The target is a sigma-70 family RNA polymerase sigma factor from Sphingomonadaceae.

Target sequence: MAHHHDVSSCLARFVTRMRDRVSDDICAARIERYLAKSALEDGHPSREAAGETDPGINEAVARMDALTRGILILVVSQKMSVSEVARRFRMSEERVCRHFRRAVEMVAMGREDGSCN

Starting nanobody binder, numbered sequentially along the chain: QVQLQESGGGLVQAGGSLRLSCAASGSIFSSNIMGWYRQAPGKQRELVAVILDDLTLYADSVKGRFTISRDNAKNTVYLQMDSLRPEDTAVYYCNALNFLSTRFDYWGQGTQVTVSS

Structure prediction before any mutation:
């Protein structure tokens, strides 16, 4: 028998998850726009970025949410500091670090796949 | 063939210091995010610190006490551990992550750090 508190807790958790997803999508879109603009200004085709991708990298990266993947690319490929990512894409340094740590953990230890029993 | 080799572990009293070293082949070292991870008995392996160029990241539990650094001439990554506590007792592993290849299996064999109270 469900109590009122159990229902409220589920709804609060759901609303928080939806809000976080929307915020992540906005930041990811900013990063994608930046990366697309940088590719045009560089004029060089990137074999890793343009379409020839290492299958092992794709598999780990494909499991990442878009914001985590975007931050990984900025830090690893674009060599941006945490401060620069935070400033350019209007997020806290803590949030940038959290996503970068998540990306490293997913690749290094196979962590965090939407688990289902 | 050993591709990452840790050294510098041992037994130390609380409040003491140790410096871990991880020697890597040049191709592994230059192409990768280098890092230190640890696993205490009965716990999951956790990230301690990573370094990519000048970017460093630390677990919250070690910030201000541990310092990761690299010597590119020696293809070596260091973890300076100061103000050691008994909860830092673990096997410490060096790791190299390469997001451009199909495999990220470059782990050392581990070095034991034991901090006595």
């Amino acid at each position: 028998m469900a109590h009122h508190h159990d229902v409220s807790s589920c709804l609060a958790r759901f609303v928080t998850r939806m809000r976080d997803r929307v915020s992540d999508d906005i930041c990811a879109a900013r990063i994608e726009r930046y990366l697309a603009k940088s590719a045009l200004e560089d004029g060089h085709p990137s074999r890793e970025a343009a379409g020839e991708t290492d299958p092992g990298i794709n598999e780990a990266v494909a499991r990442m949410d878009a914001l985590t993947r975007g931050i990984l690319i900025l830090v690893v490929s674009q060599k941006m500091s945490v401060s620069e990512v935070a400033r350019r894409f209007r997020m806290s340094e803590e949030r940038v670090c959290r996503h970068f740590r998540r990306a490293v953990e997913m690749v290094a230890m196979g962590r965090e796949d939407g688990s289902c029993n | 063939q050993v591709q990452l080799q840790e050294s510098g572990g041992g037994l130390v009293q609380a409040g003491g210091s140790l410096r871990l070293s991880c020697a890597a082949s040049g191709s592994i070292f230059s192409s990768n995010i280098m890092g230190w991870y640890r696993q205490a008995p009965g716990k999951q392996r956790e990230l301690v610190a990573v370094i990519l160029d000048d970017l460093t990241l630390y677990a919250d539990s070690v910030k201000g006490r541990f310092t990761i650094s690299r010597d590119n001439a020696k293809n070596t990554v260091y973890l300076q551990m100061d103000s050691l506590r008994p909860e830092d007792t673990a096997v410490y592993y060096c790791n190299a992550l390469n997001f451009l290849s199909t495999r990220f299996d470059y782990w050392g064999q581990g070095t034991q750090v034991t901090v006595s109270s």

All structures and effects here are computed predictions, and none has been measured in a laboratory.

The first mutant combines L57V and A59L in the binder's CDR2 with L97I in CDR3. Leu57 rests on target Cys97 and Phe100, Ala59 grazes target Arg101, and Leu97 lies against target Val107 and Ala108. With these swaps, the complex is predicted to be more stable. Val57 shifts to Arg101, Leu59 and Ile97 keep their predecessors' partners, and binder Leu55 gains target Val82. The hydrophobic fit may be closer, though no swap can be credited alone. This mutant becomes the template, the design on which further swaps are made.

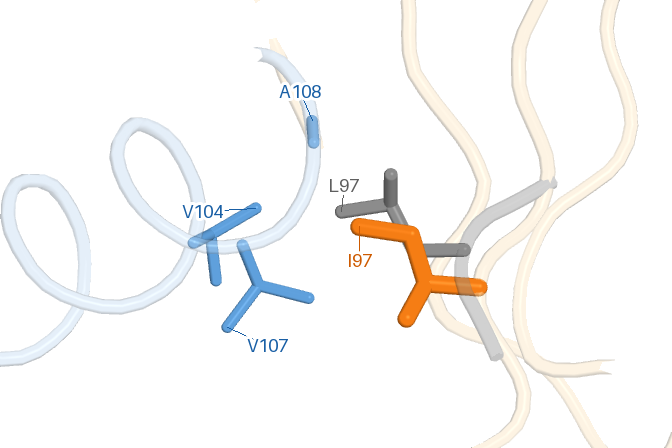
L97I beside target Val104, Val107 and Ala108, with the old side chain gray, the new one orange and target residues blue. In every panel, a dashed line is a polar contact in that particular model; the discussion ignores those that don't recur across predictions.

The next mutant carries L59A and F99L. Leu59 only brushes target Arg101, whereas Phe99 in CDR3 sits among target Ile57, Leu72, Val76 and Val107. Predicted binding deteriorates sharply, and no reliable pose emerges. Since the starting design accommodates Ala59, the likelier cause is that leucine underfills the hydrophobic site of the Phe99 ring.

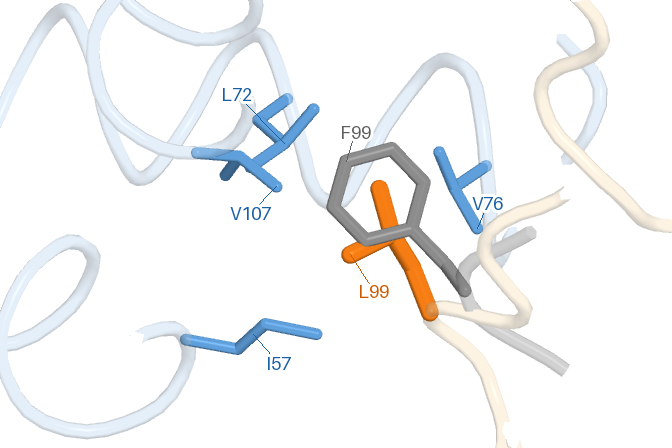
F99L with target Ile57, Leu72, Val76 and Val107.

N95L replaces an asparagine at the base of CDR3 that has marginal contact with target Ala108. After this swap, the expected affinity is much lower. The binder cannot be placed with confidence, and the loss of so faint a contact does not explain why.

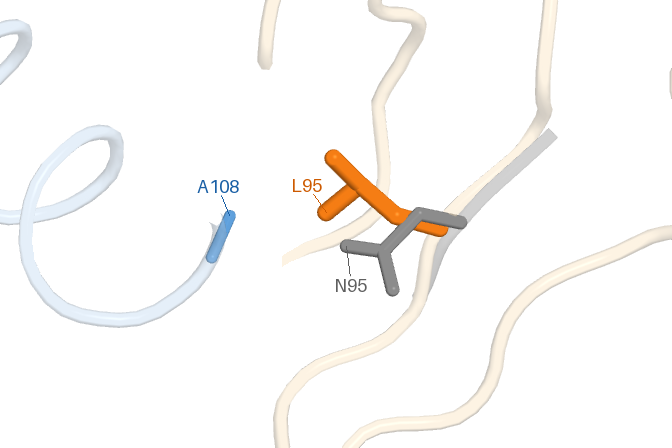
N95L near target Ala108.

N95E puts a negative charge at the same position, on the edge of target Ala108. Versus the template, this mutant is predicted to bind far worse, again without a dependable pose. As neither a hydrophobic nor an acidic replacement serves, the small neutral amide of Asn95 may help to shape the loop.

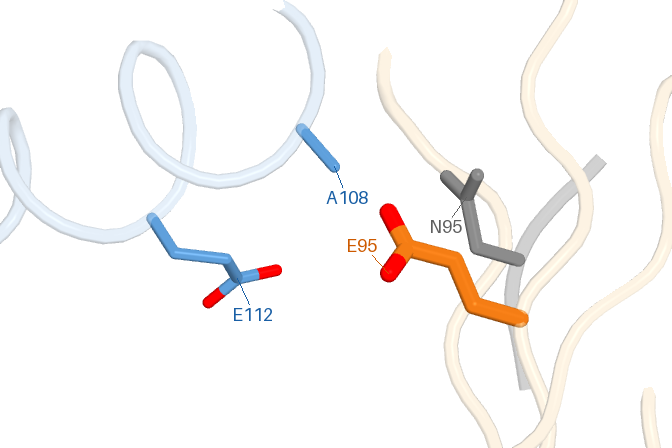
N95E near target Ala108 and Glu112.

V57Y and Y58W enlarge adjacent CDR2 residues, of which Val57 packs against target Arg101 and Tyr58 just reaches it. Assuming the binder acquires both, the modelled complex is far less stable. Its geometry is uncertain, but the added bulk could crowd the target helix bearing Arg101.

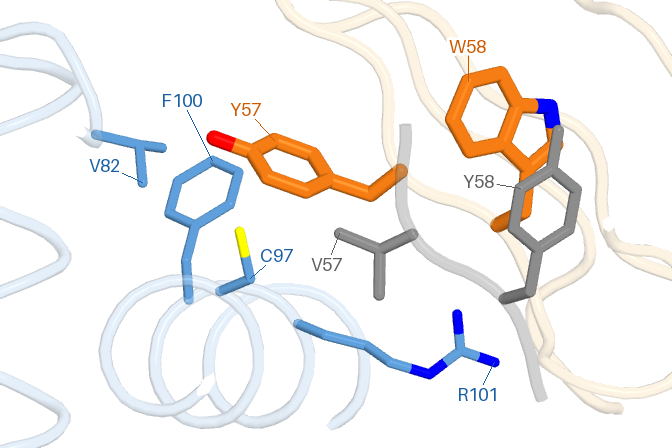
V57Y and Y58W with target Val82, Cys97, Phe100 and Arg101.

L55V shortens a CDR2 side chain that lies on target Val82 and Phe100, while N95Y places a ring at the position bordering target Ala108. Computed binding deteriorates greatly, leaving no credible pose. The earlier results at binder position 95 suggest that losing the asparagine could suffice, so the effect of Val55 remains unknown.

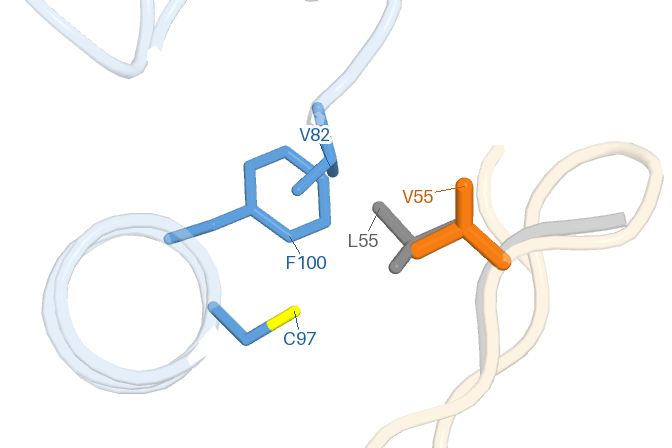
L55V laid onto the template's pose, with target Val82, Cys97 and Phe100.

N98K alters a CDR3 residue in light contact with target Ile57. After the swap, the predicted affinity is lower. Lys98 touches Ile57 just as lightly, but binder Ile33 loses its packing on target Phe100. The long, charged side chain may disturb the neighboring loops.

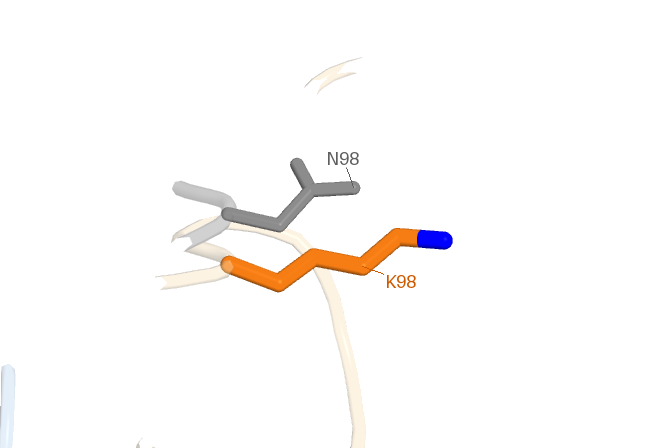
N98K, with no target residue close enough to be drawn.

L59W adds bulk at the fringe of target Arg101, and F99Y adds a hydroxyl to the ring held by target Ile57, Leu72, Val76 and Val107. Versus the template, the pair is expected to bind worse. No trustworthy pose results. Burying a polar group among these aliphatic side chains is probably costly, although Trp59 may also contribute.

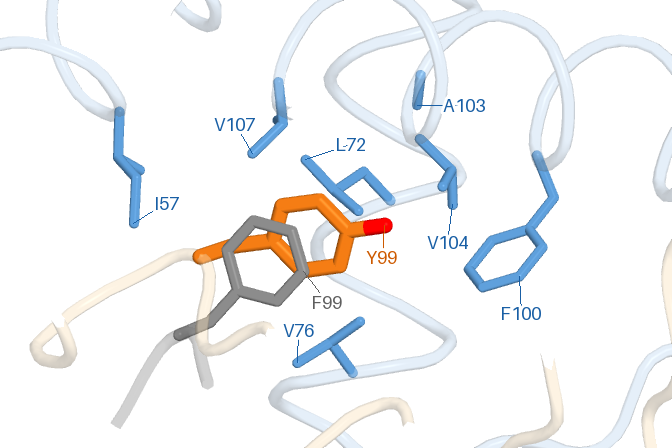
F99Y amid target Ile57, Leu72, Val76, Phe100, Ala103, Val104 and Val107.

D105N removes the charge from a CDR3 residue that has no persistent contact with the target. With this swap, the complex is predicted to be more stable. Asn105 packs on target Ala108 and hydrogen-bonds to its backbone, and binder Trp107 gains target Met109. The likely reason is that an amide can donate a hydrogen bond to a backbone carbonyl, which a carboxylate cannot. The mutant becomes the template.

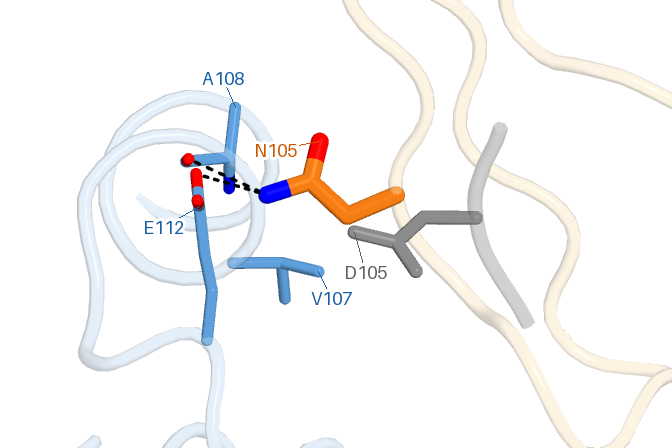
D105N with target Val107, Ala108 and Glu112.

I33V trims a CDR1 residue resting on target Val104, and S101N changes a CDR3 residue that skims target Asp54. Modelled binding improves. Val33 keeps Val104, and Asn101 lies loosely by target Ala49 and Ala50. Elsewhere, binder Leu100 gains target Val76, while binder Arg103 packs on target Ile57 and hydrogen-bonds to target Asn58. CDR3 appears to settle more closely against the target, and both swaps enter the template.

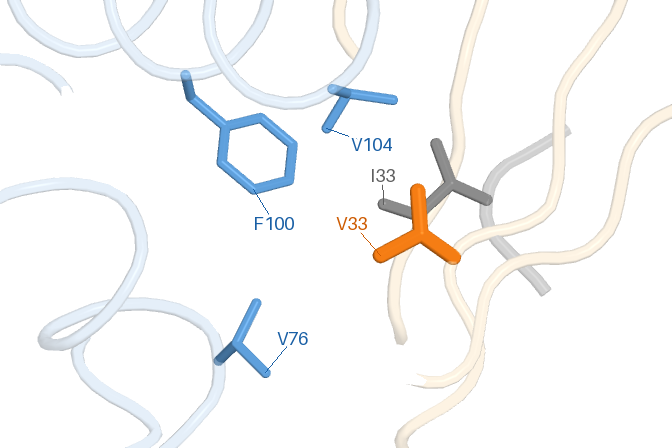
I33V with target Val76, Phe100 and Val104.

N101S restores serine in place of the asparagine that grazes target Ala49 and Ala50. After this reversal, the predicted affinity is about the same. Ser101 has no lasting partner, and binder Arg103 loses its packing on target Ile57. The preceding gain therefore probably owes more to Val33 than to Asn101. The template is unchanged.

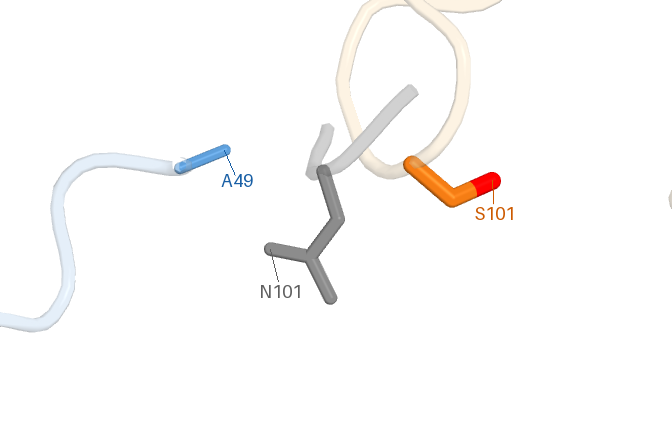
N101S near target Ala49.

L100M replaces a CDR3 leucine lying against target Val76 and Ser77. Versus the template, the mutant is computed to bind about equally well. Met100 retains only Ser77, and binder Val57 loses a contact with target Cys97. This site seems to accept either hydrophobic side chain, and Leu100 stays.

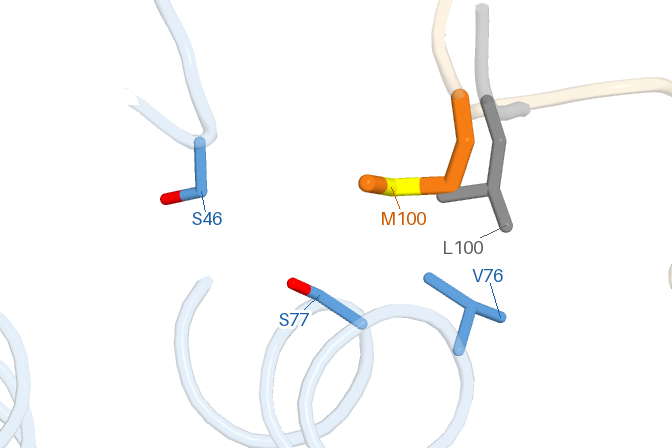
L100M with target Ser46, Val76 and Ser77.

Y58S removes a CDR2 ring that scarcely meets target Arg101. Assuming the binder acquires it, the complex is expected to be about as stable as before. Ser58 hydrogen-bonds to Arg101 through the backbone, as Tyr58 does in the starting design, so the ring seems to add little. The swap is not carried forward.

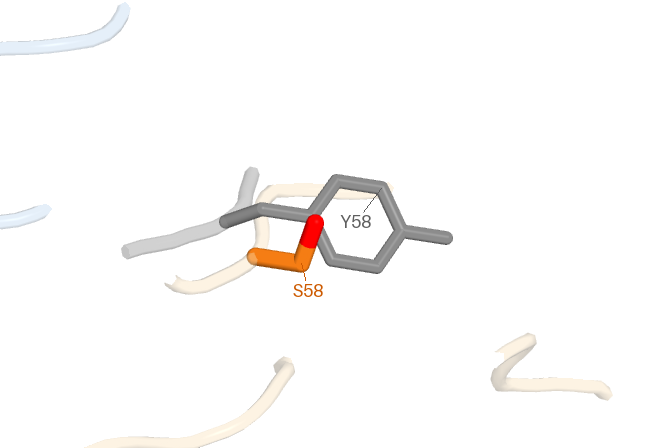
Y58S, with no target residue within drawing range.

L55I and Y58Q change the leucine on target Val82 and Phe100 and the tyrosine at the margin of target Arg101. Predicted binding remains comparable. Ile55 keeps Val82 but not Phe100, and Gln58 stays peripheral. Both positions apparently allow some variation, and the template stands.

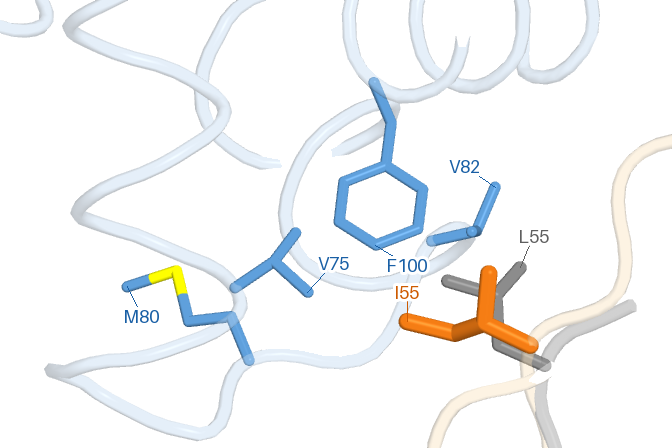
L55I with target Val75, Met80, Val82 and Phe100.

S31A in CDR1 comes with N105R and Y106P in CDR3. Ser31 brushes target Lys79, Asn105 hydrogen-bonds to the backbone of target Val107 and Ala108, and Tyr106 has no steady partner. After these swaps, the modelled affinity is lower. Ala31 still brushes Lys79, but neither Arg105 nor Pro106 holds a contact. Binder Arg103 loses target Ile57 and Asn58, while binder Thr102 gains a main-chain hydrogen bond with target Asp54. Losing the Asn105 bonds is a plausible cause, although proline may also reshape the loop.

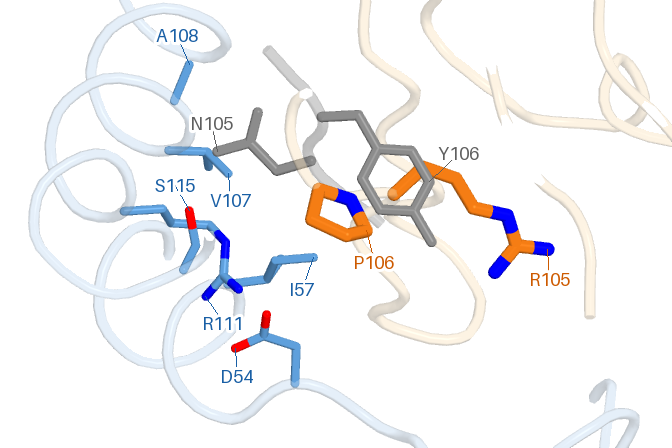
N105R and Y106P with target Asp54, Ile57, Val107, Ala108, Arg111 and Ser115.

S30Q and V33D in CDR1 are combined with L100V in CDR3. Ser30 makes no regular contact, Val33 sits on target Val104, and Leu100 meets target Val76 and Ser77. Versus the template, this mutant is predicted to bind far worse, and its placement is unresolved. A carboxylate against hydrophobic Val104 is the most plausible penalty, but the swaps are not tested separately.

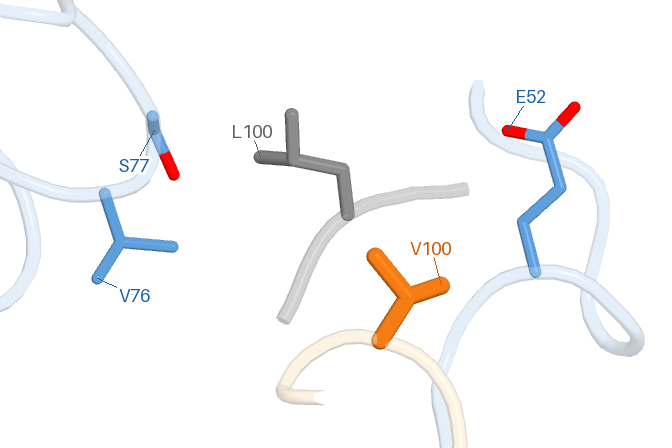
L100V with target Glu52, Val76 and Ser77.

V57T is paired with N101S. Val57 lies on target Cys97, Phe100 and Arg101, while Asn101 grazes target Ala49 and Ala50. With both swaps, the complex is expected to be more stable. Thr57 gives up Phe100 but keeps Cys97 and Arg101, and now hydrogen-bonds to the arginine. Ser101 lightly touches target Thr53, and binder Asp60 comes near the like-charged target Glu94. Because N101S alone makes little difference, the gain probably comes from threonine, which adds a hydroxyl while preserving the shape of valine. Both swaps are kept.

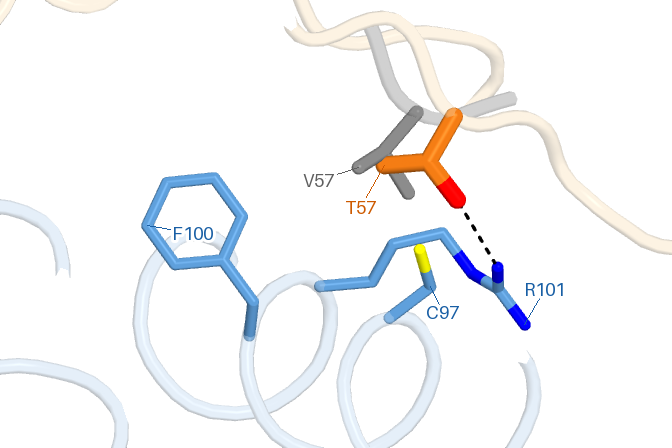
V57T with target Cys97, Phe100 and Arg101.

This last mutant is the best design overall, with a confidently modelled interface and much better predicted binding than the start. It carries I33V, L57T, A59L, L97I and D105N.

Final sequence: QVQLQESGGGLVQAGGSLRLSCAASGSIFSSNVMGWYRQAPGKQRELVAVILDDLTTYLDSVKGRFTISRDNAKNTVYLQMDSLRPEDTAVYYCNAINFLSTRFNYWGQGTQVTVSS

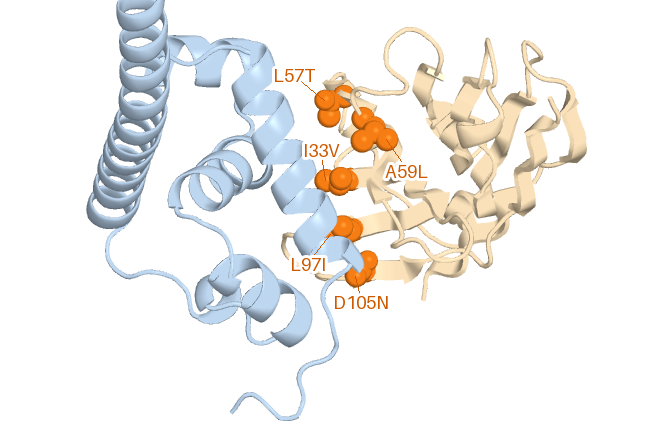
The final complex, with the target pale blue, the binder pale orange and the side chains that differ from the start as orange spheres.

For this target, the predictions favor hydrophobic packing on its helices, edged by neutral hydrogen-bonding groups. Binder position 99 is best filled by phenylalanine, which meets target Ile57, Leu72, Val76 and Val107. Aliphatic side chains suit the surrounding sites: binder Val33 and Val50 on target Val104, Leu55 on target Val82 and Phe100, Ile97 on target Val107 and Ala108, and Leu100 on target Val76. The binder's framework extends this surface, with Tyr37, Arg45, Leu47 and Trp107 covering the target helix from Arg101 to Met109.

Among polar contacts, the models favor a small hydroxyl side chain at binder position 57 for target Arg101, and an amide at 105 for the backbone of target Val107 and Ala108. Binder Asp60 adds a salt bridge to target Arg101, and binder Arg103 a hydrogen bond to target Asn58. Binder positions 58 and 101 tolerate some change. The predictions argue against replacing binder Asn95 or putting lysine at 98. Less firmly, since these swaps appear only in combinations, they also argue against a smaller or more polar residue at 99, a charge at 33, paired bulky rings at 57 and 58, and arginine with proline at 105 and 106.